# Designing a minibinder for a Psychrosphaera DUF1801 protein

The target is a DUF1801 domain-containing protein from an unclassified Psychrosphaera, and the sequence used may be just one domain of it.

Target sequence: MQYDVNTPEHYVAALEDDWRKEKLLLLQQKILEMAPETELSINYKMLCFKINDIVMCHLNAQKNTVSLYVGNISKVDPTGQLLKGYNLGKGCIRLSKTKSITNENFTSFLTKMVTMGRSGIDLSC

The site centres on strands bearing Met46, His58, Tyr69, Cys92 and Arg94. Around them lie both chain ends and loops carrying Tyr44, Lys45, Gln62 to Thr65, and Gly89 to Gly91. The 70-residue binder faces this surface mainly with its second and third helices.

Starting binder: MLIEKLIEIILEKFKELMKKKGIKPEYPKIIRVVQDYLEKNGIDLSDDEIEKMVDYLQEKLEEFEKELNQ

This is the structural model for those sequences.
């Protein structure tokens, strides 16, 4: 899905009131709680998370998934153990309705992603 | 329009940008451009179909990047 919006507030207002909105907002909340200094904006018609002017990830609700875009997942999860069992593309984590984002391993992935972004590590490659 | 033809059009667009800019497009830009082209052409694909297109495009652009760096 593409939402024709210019601000994070308008993005959230444009979301359908379903499981994708719930999961997207919970994921956003988890990231912002881990790193309150995170700047949230819109880029490519998606939520864009930056720390110190470095893009950390993008987040978007699709028709049937919530997608978290992290350029180089292998930098964050080099063994693949944190995201074991998740549906991964070449730079995205595709979250279905039933896929958890509150379990220990996924939370550890987010924590590592935030820590690396905070340290200035380029995750785009 | 055939999906295969659309894929080639998009791939050539990104190859041209890579030659001009010297940087490969990031995944969220690729999916946004794919979705823009699908909308312009009135094509309604599932999330899985769109993601397969984007994964294919990213793979081909990685191959092209290696060719450019030789």
């Amino acid at each position: 899905m593409q939402y024709d919006v210019n601000t994070p507030e308008h993005y959230v207002a444009a979301l359908e009131d379903d499981w994708r909105k719930e999961k997207l907002l919970l994921l956003q909340q988890k990231i912002l709680e881990m790193a309150p200094e995170t700047e949230l904006s819109i880029n490519y018609k998606m939520l864009c998370f930056k720390i110190n002017d470095i893009v950390m990830c993008h987040l978007n609700a699709q028709k049937n998934t919530v997608s978290l875009y992290v350029g180089n997942i292998s930098k964050v999860d080099p063994t693949g153990q944190l995201l074991k069992g998740y549906n991964l593309g070449k730079g995205c984590i595709r979250l279905s309705k039933t896929k958890s984002i509150t379990n220990e391993n996924f939370t550890s992935f987010l924590t590592k992603m935030v820590t690396m972004g905070r340290s200035g590590i380029d995750l785009s490659c | 329009m055939l999906i295969e033809k659309l894929i080639e059009i998009i791939l050539e667009k990104f190859k041209e940008l890579m030659k001009k800019k010297g940087i490969k497009p990031e995944y969220p830009k690729i999916i946004r451009v794919v979705q823009d082209y699908l909308e312009k052409n009135g094509i309604d694909l599932s999330d899985d179909e769109i993601e397969k297109m984007v994964d294919y495009l990213q793979e081909k652009l990685e191959e092209f990047e290696k060719e450019l760096n030789q």

All structures and binding verdicts here are predictions from modelled interfaces, not measurements. Each step mutates the best design so far and is compared with it.

## Histidine in place of Gln58

What does histidine do at this position in the binder's third helix?

The mutation is predicted to be neutral and is not kept. Both side chains only graze the target's Lys90, so little changes at the interface.

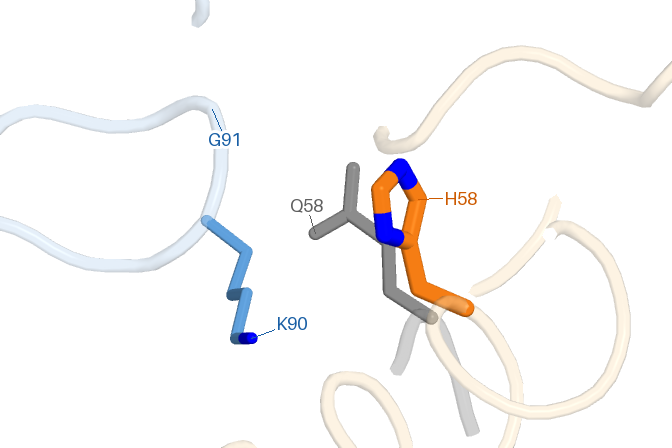
Histidine in place of binder Gln58 near target Lys90 and Gly91, with the old side chain gray, the new one orange and target residues blue. In every panel, a dashed line is a polar contact in that particular model; some don't hold up in repeat predictions, and the text doesn't count them.

## Isoleucine in place of Pro28

Can isoleucine stand in for the proline in the binder's second helix?

The modelled interface deteriorates, so proline stays. Both residues nestle against the target's Tyr44, Met46, His58 and Tyr69. Elsewhere some packing is gained, but binder Glu26 and Gln35 lose hydrogen bonds to target Tyr44 and Gln62. Proline's compact, rigid ring may seat the helix better.

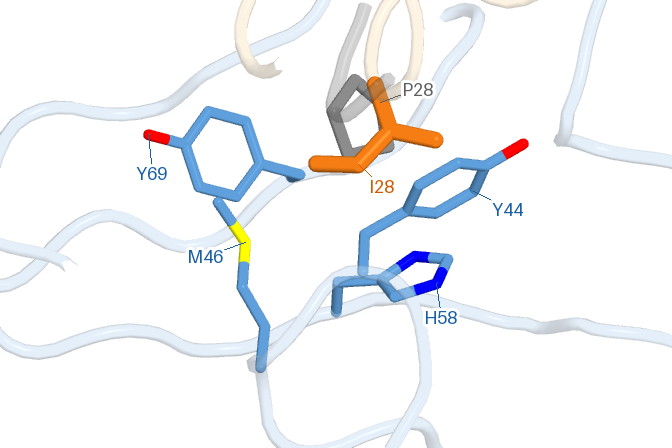
Isoleucine in place of binder Pro28, with target Tyr44, Met46, His58 and Tyr69.

## Glutamate in place of Lys29

What follows from reversing this charge in the second helix?

The design is more likely to bind, by the model, and Glu29 is carried forward. Like lysine, it rests against the target's Tyr44, while binder Ile31 now also touches target Met46. An acid may better suit the neighbourhood of target Lys45, though it forms no salt bridge.

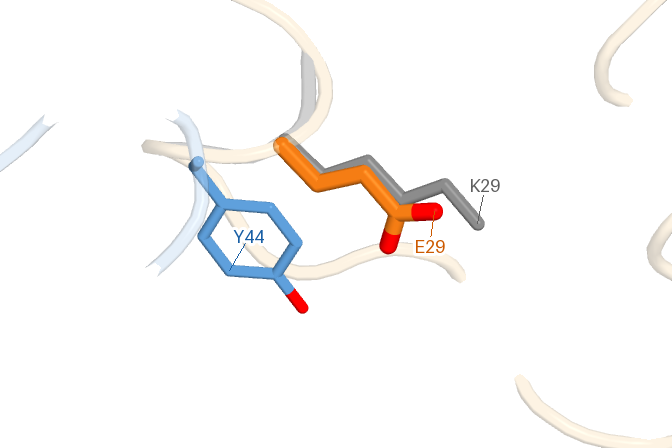
Glutamate in place of binder Lys29, beside target Tyr44.

## Phenylalanine in place of Glu51, histidine in place of Gln58

How does the binder fare with two new rings on its third helix?

The modelled interaction gets much stronger, and both mutations are kept. Glu51 had a salt bridge to the target's Arg94, whereas phenylalanine lies against Arg94, Gln62 and Thr65. Binder Asp47 also gains a hydrogen bond to target Thr65. Position 58 touches target Lys90 either way. Since histidine alone was neutral earlier, the ring at 51 probably supplies the gain by covering more surface.

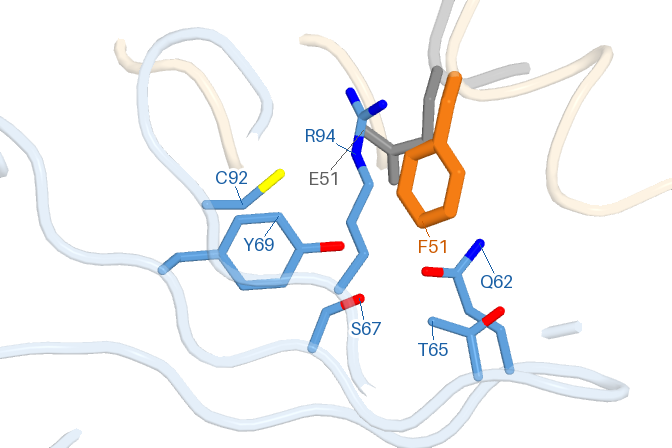
Phenylalanine in place of binder Glu51, with target Gln62, Thr65 and Arg94 among its neighbours.

## Threonine in place of Asp47

Does threonine serve near the start of the third helix?

This design is far less likely to bind, by the model, and is dropped. Asp47 hydrogen-bonds to the target's backbone from Lys63 to Thr65, and to the Thr65 side chain. With threonine, the binder cannot be placed reliably at all. A carboxylate can accept bonds from several backbone NH groups at once, which a hydroxyl probably cannot match.

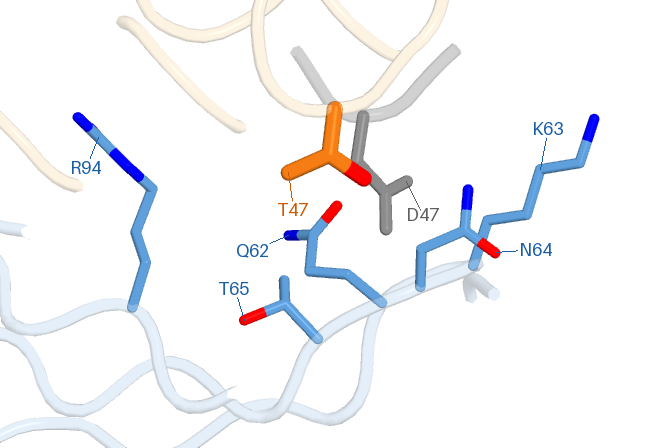
Threonine in place of binder Asp47, by the target loop from Gln62 to Thr65.

## Phenylalanine in place of Gln35, glutamine in place of Ile50

What comes of adding a ring to the second helix and an amide to the third?

The pair is predicted to be deleterious and is discarded. Phe35 extends glutamine's contact with target Gln2 to Met1, while position 50 still just brushes target Gln62. Binder Asp36 loses its hydrogen bond to Gln2, and binder Arg32 comes near the like-charged target Lys45. Either mutation could be responsible.

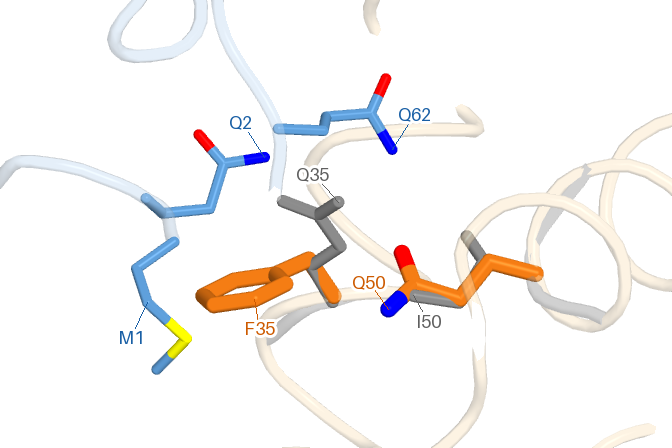
Phenylalanine and glutamine in place of binder Gln35 and Ile50, with target Met1, Gln2 and Gln62.

## Tyrosine in place of Arg32

Does an aromatic side chain suit this spot on the second helix?

The two designs are about level by the score, and arginine remains. Tyrosine keeps the contacts with target Tyr44 and Lys45 and adds packing and a backbone hydrogen bond with Gln2. Binder Asp36, however, loses its bonds to Gln2 and Lys45, so gains and losses may cancel.

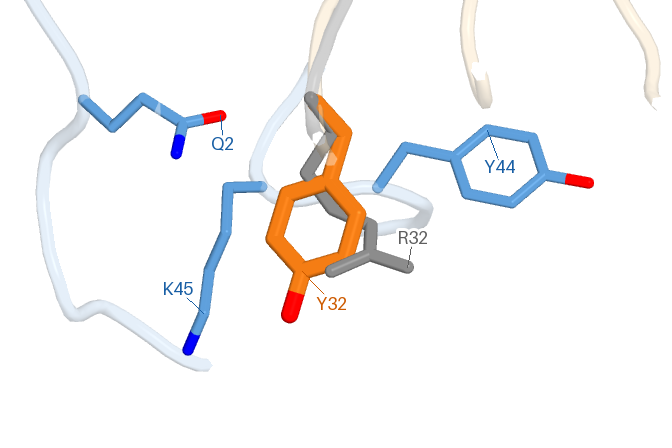
Tyrosine in place of binder Arg32, with target Gln2, Tyr44 and Lys45.

## Phenylalanine in place of Tyr27, asparagine in place of Asp47

What happens when the second helix gives up a hydroxyl and the third a charge?

The modelled interface deteriorates sharply, and neither mutation is kept. No trustworthy binding arrangement emerges. Before, Tyr27 lay against target Tyr69, Lys90 and Cys92 and hydrogen-bonded to Arg94, while Asp47 held the Lys63 loop. The threonine result makes the loss of Asp47 a plausible cause, but this step cannot separate the two.

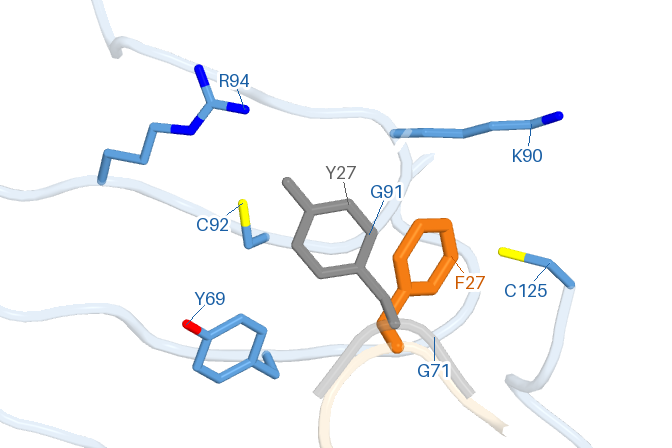
Phenylalanine in place of binder Tyr27, with target Tyr69, Lys90, Cys92 and Arg94.

## Valine in place of Ile31

Does trimming this second-helix side chain matter?

By the model, binding is about as likely as before, so isoleucine is retained. Valine preserves the contact with target Tyr69 and also meets Met46. Either branched side chain appears adequate here.

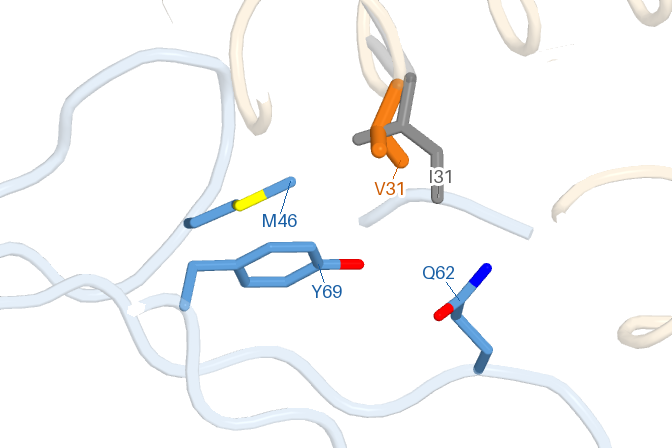
Valine in place of binder Ile31, with target Met46, Gln62 and Tyr69.

## Asparagine in place of Arg32

How does a short amide compare with the binder's long arginine?

The modelled interaction holds steady, and the mutation is not adopted. Asparagine stays against target Tyr44 and trades the Lys45 contact for hydrogen bonds with Gln2. With tyrosine also tolerated, this position seems permissive.

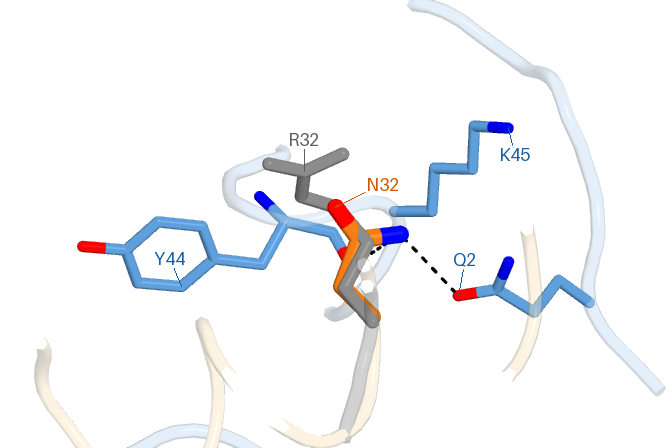
Asparagine in place of binder Arg32, with target Gln2, Tyr44 and Lys45.

## Asparagine in place of Gln35

What is the effect of shortening this second-helix amide by one carbon?

The result is superior by the score and becomes the best design so far. Asn35 touches target Gln2, as glutamine did. The new contacts lie elsewhere, between binder Glu26 and target Ser124, and between binder His58 and target Cys125. The shorter side chain may let the binder settle toward the target's C-terminus.

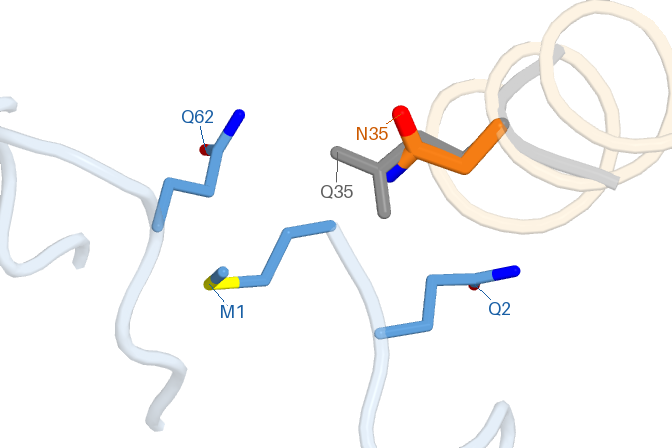
Asparagine in place of binder Gln35, with target Met1, Gln2 and Gln62.

## Glutamate in place of Asp55

And what of lengthening an acid on the third helix?

The modelled interaction gets weaker, so aspartate stays. Both acids form a salt bridge with target Arg94. With glutamate, binder Glu26 leaves target Ser124 and Cys125 for Tyr44, and binder Tyr27 loses target Gly89 while bonding to Arg94. The extra length may nudge the binder out of position.

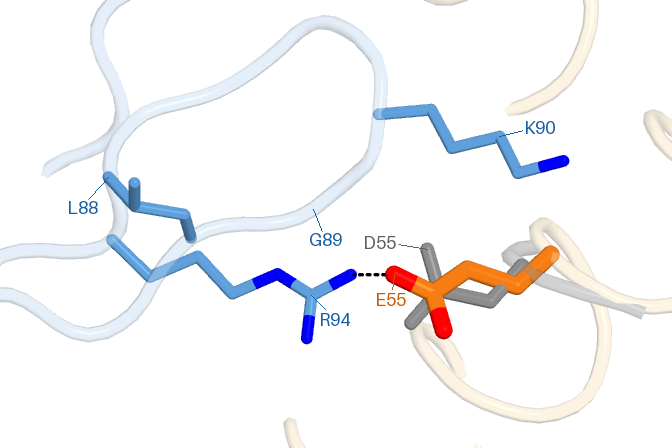
Glutamate in place of binder Asp55, with target Gly89, Lys90 and Arg94.

## Valine in place of Ile10, aspartate in place of Glu59

Do shorter side chains in the first and third helices make a difference?

This variant is inferior by the score and is set aside. Neither original residue steadily touches the target, nor does Val10. Asp59 gains a salt bridge to target Lys90, yet binder Glu26 and Tyr27 shift as in the previous step. The blame cannot be assigned to either mutation alone.

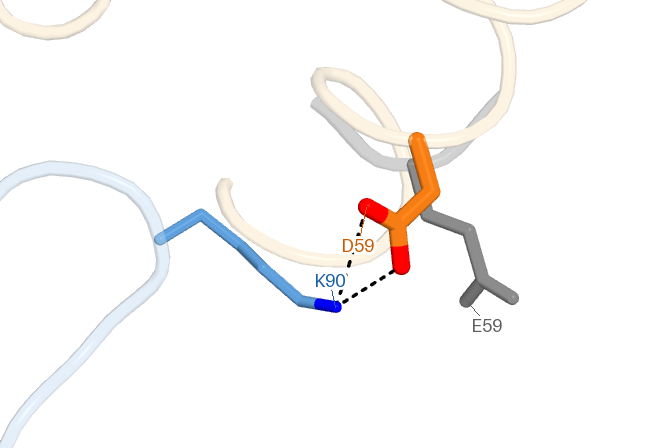
Aspartate in place of binder Glu59, near target Lys90.

## Tyrosine in place of Glu26

How does a ring fare in the loop before the second helix?

The model makes this design less likely to bind, and Glu26 is retained. Glutamate touches target Ser124 and hydrogen-bonds to the backbone of Cys125. Tyrosine loses that bond and leans on target Tyr44, His58 and Ser124. Its bulk may also displace binder Tyr27, which loses contacts along target Gly89 to Gly91.

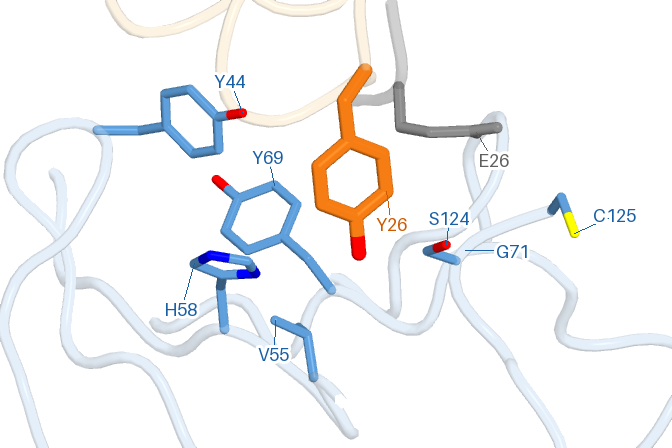
Tyrosine in place of binder Glu26, with target Tyr44, His58, Ser124 and Cys125.

## Isoleucine in place of Tyr27

Can a branched side chain do the work of this binder tyrosine?

The mutation is predicted to be deleterious and goes no further. Tyrosine spans target Tyr69 and Gly89 to Cys92, hydrogen-bonding to the Lys90 backbone. Isoleucine reaches only Tyr69 and Lys90, and binder contacts with target Ser124 and Cys125 are lost too. A flat, hydroxyl-tipped ring seems to fit this glycine-rich loop better.

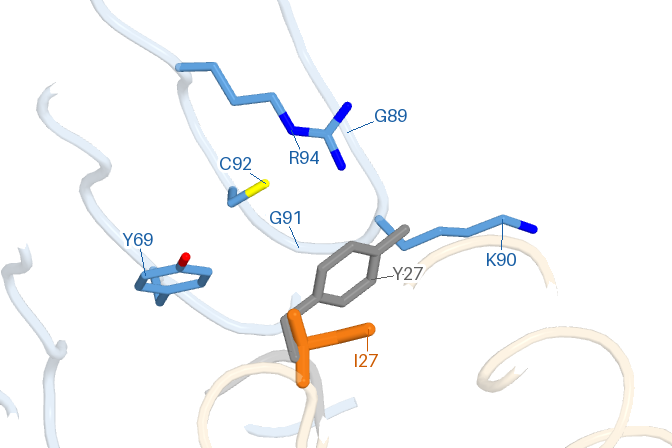
Isoleucine in place of binder Tyr27, with target Tyr69, Gly89 to Cys92, and Arg94.

## Threonine in place of Ile31, tyrosine in place of Arg32

What do these neighbouring second-helix mutations do together?

Their combined effect is predicted to be neutral, and neither is kept. Position 31 switches from target Tyr69 to Met46. Tyr32 adds target Gln2 to arginine's contacts, while binder Asp36 again loses its bonds to Gln2 and Lys45. This stretch appears to tolerate several arrangements.

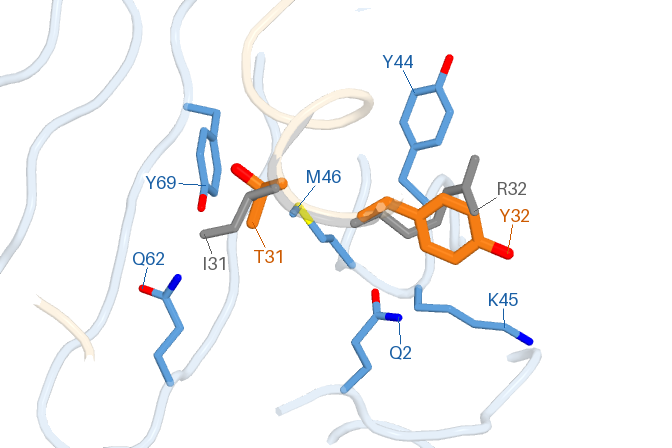
Threonine and tyrosine in place of binder Ile31 and Arg32, with target Gln2, Tyr44, Lys45, Met46 and Tyr69.

## Leucine in place of Glu65

What does a hydrophobic residue do late in the third helix?

The modelled interface deteriorates, so glutamate remains. Neither residue makes lasting contact with the target. Binder Glu26 again parts from target Ser124 and Cys125, but the contacts do not explain how this mutation would cause that.

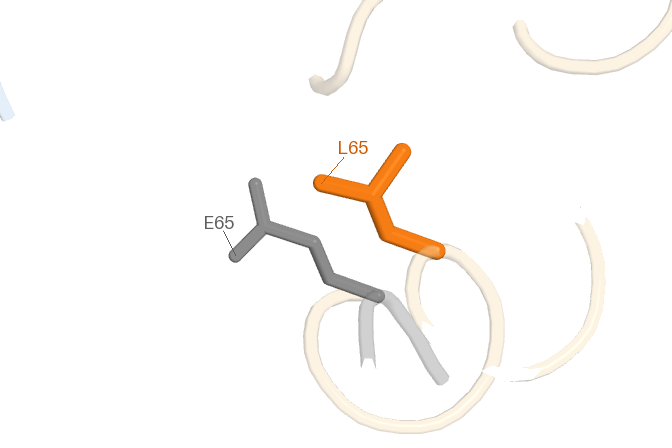
Leucine in place of binder Glu65, with no target residue close enough to be drawn.

## The resulting design

The best design overall carries Glu29, Asn35, Phe51 and His58. It is far more likely to bind than the starting design, by the model, and its interface is predicted with confidence.

Final binder: MLIEKLIEIILEKFKELMKKKGIKPEYPEIIRVVNDYLEKNGIDLSDDEIFKMVDYLHEKLEEFEKELNQ

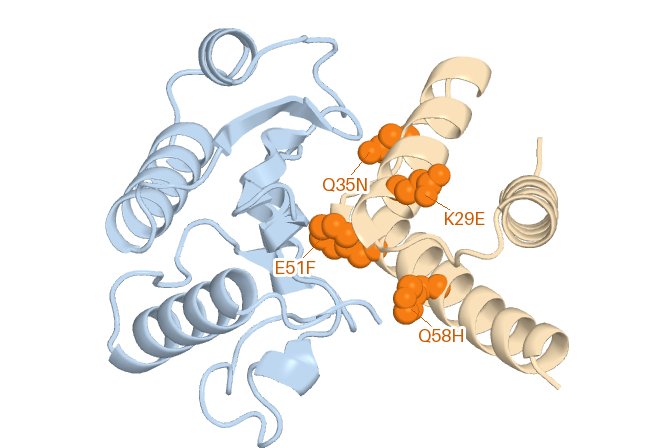
The final complex, with the target pale blue, the binder pale orange and side chains that differ from the start as orange spheres.

## What this target wants from a binder

The predictions favor aspartate at binder position 47, bonded to the target loop around Asn64 and Thr65, and an aromatic ring at 51 against target Gln62, Thr65 and Arg94. They also favor tyrosine at 27 along the target's Lys90 loop, proline at 28 amid target Tyr44, Met46, His58 and Tyr69, and a short acid at 55 paired with target Arg94.

Around this core, the model prefers glutamate at binder positions 26 and 29 and asparagine at 35. Positions 31, 32 and 58 accept the alternatives tried. The predictions argue against replacing Asp47, putting isoleucine at 27 or 28, enlarging 26 or 55, or placing leucine at 65. Several designs predicted to be weaker lose Glu26's hold on the target's C-terminus, so judge a new contact together with whatever is lost elsewhere.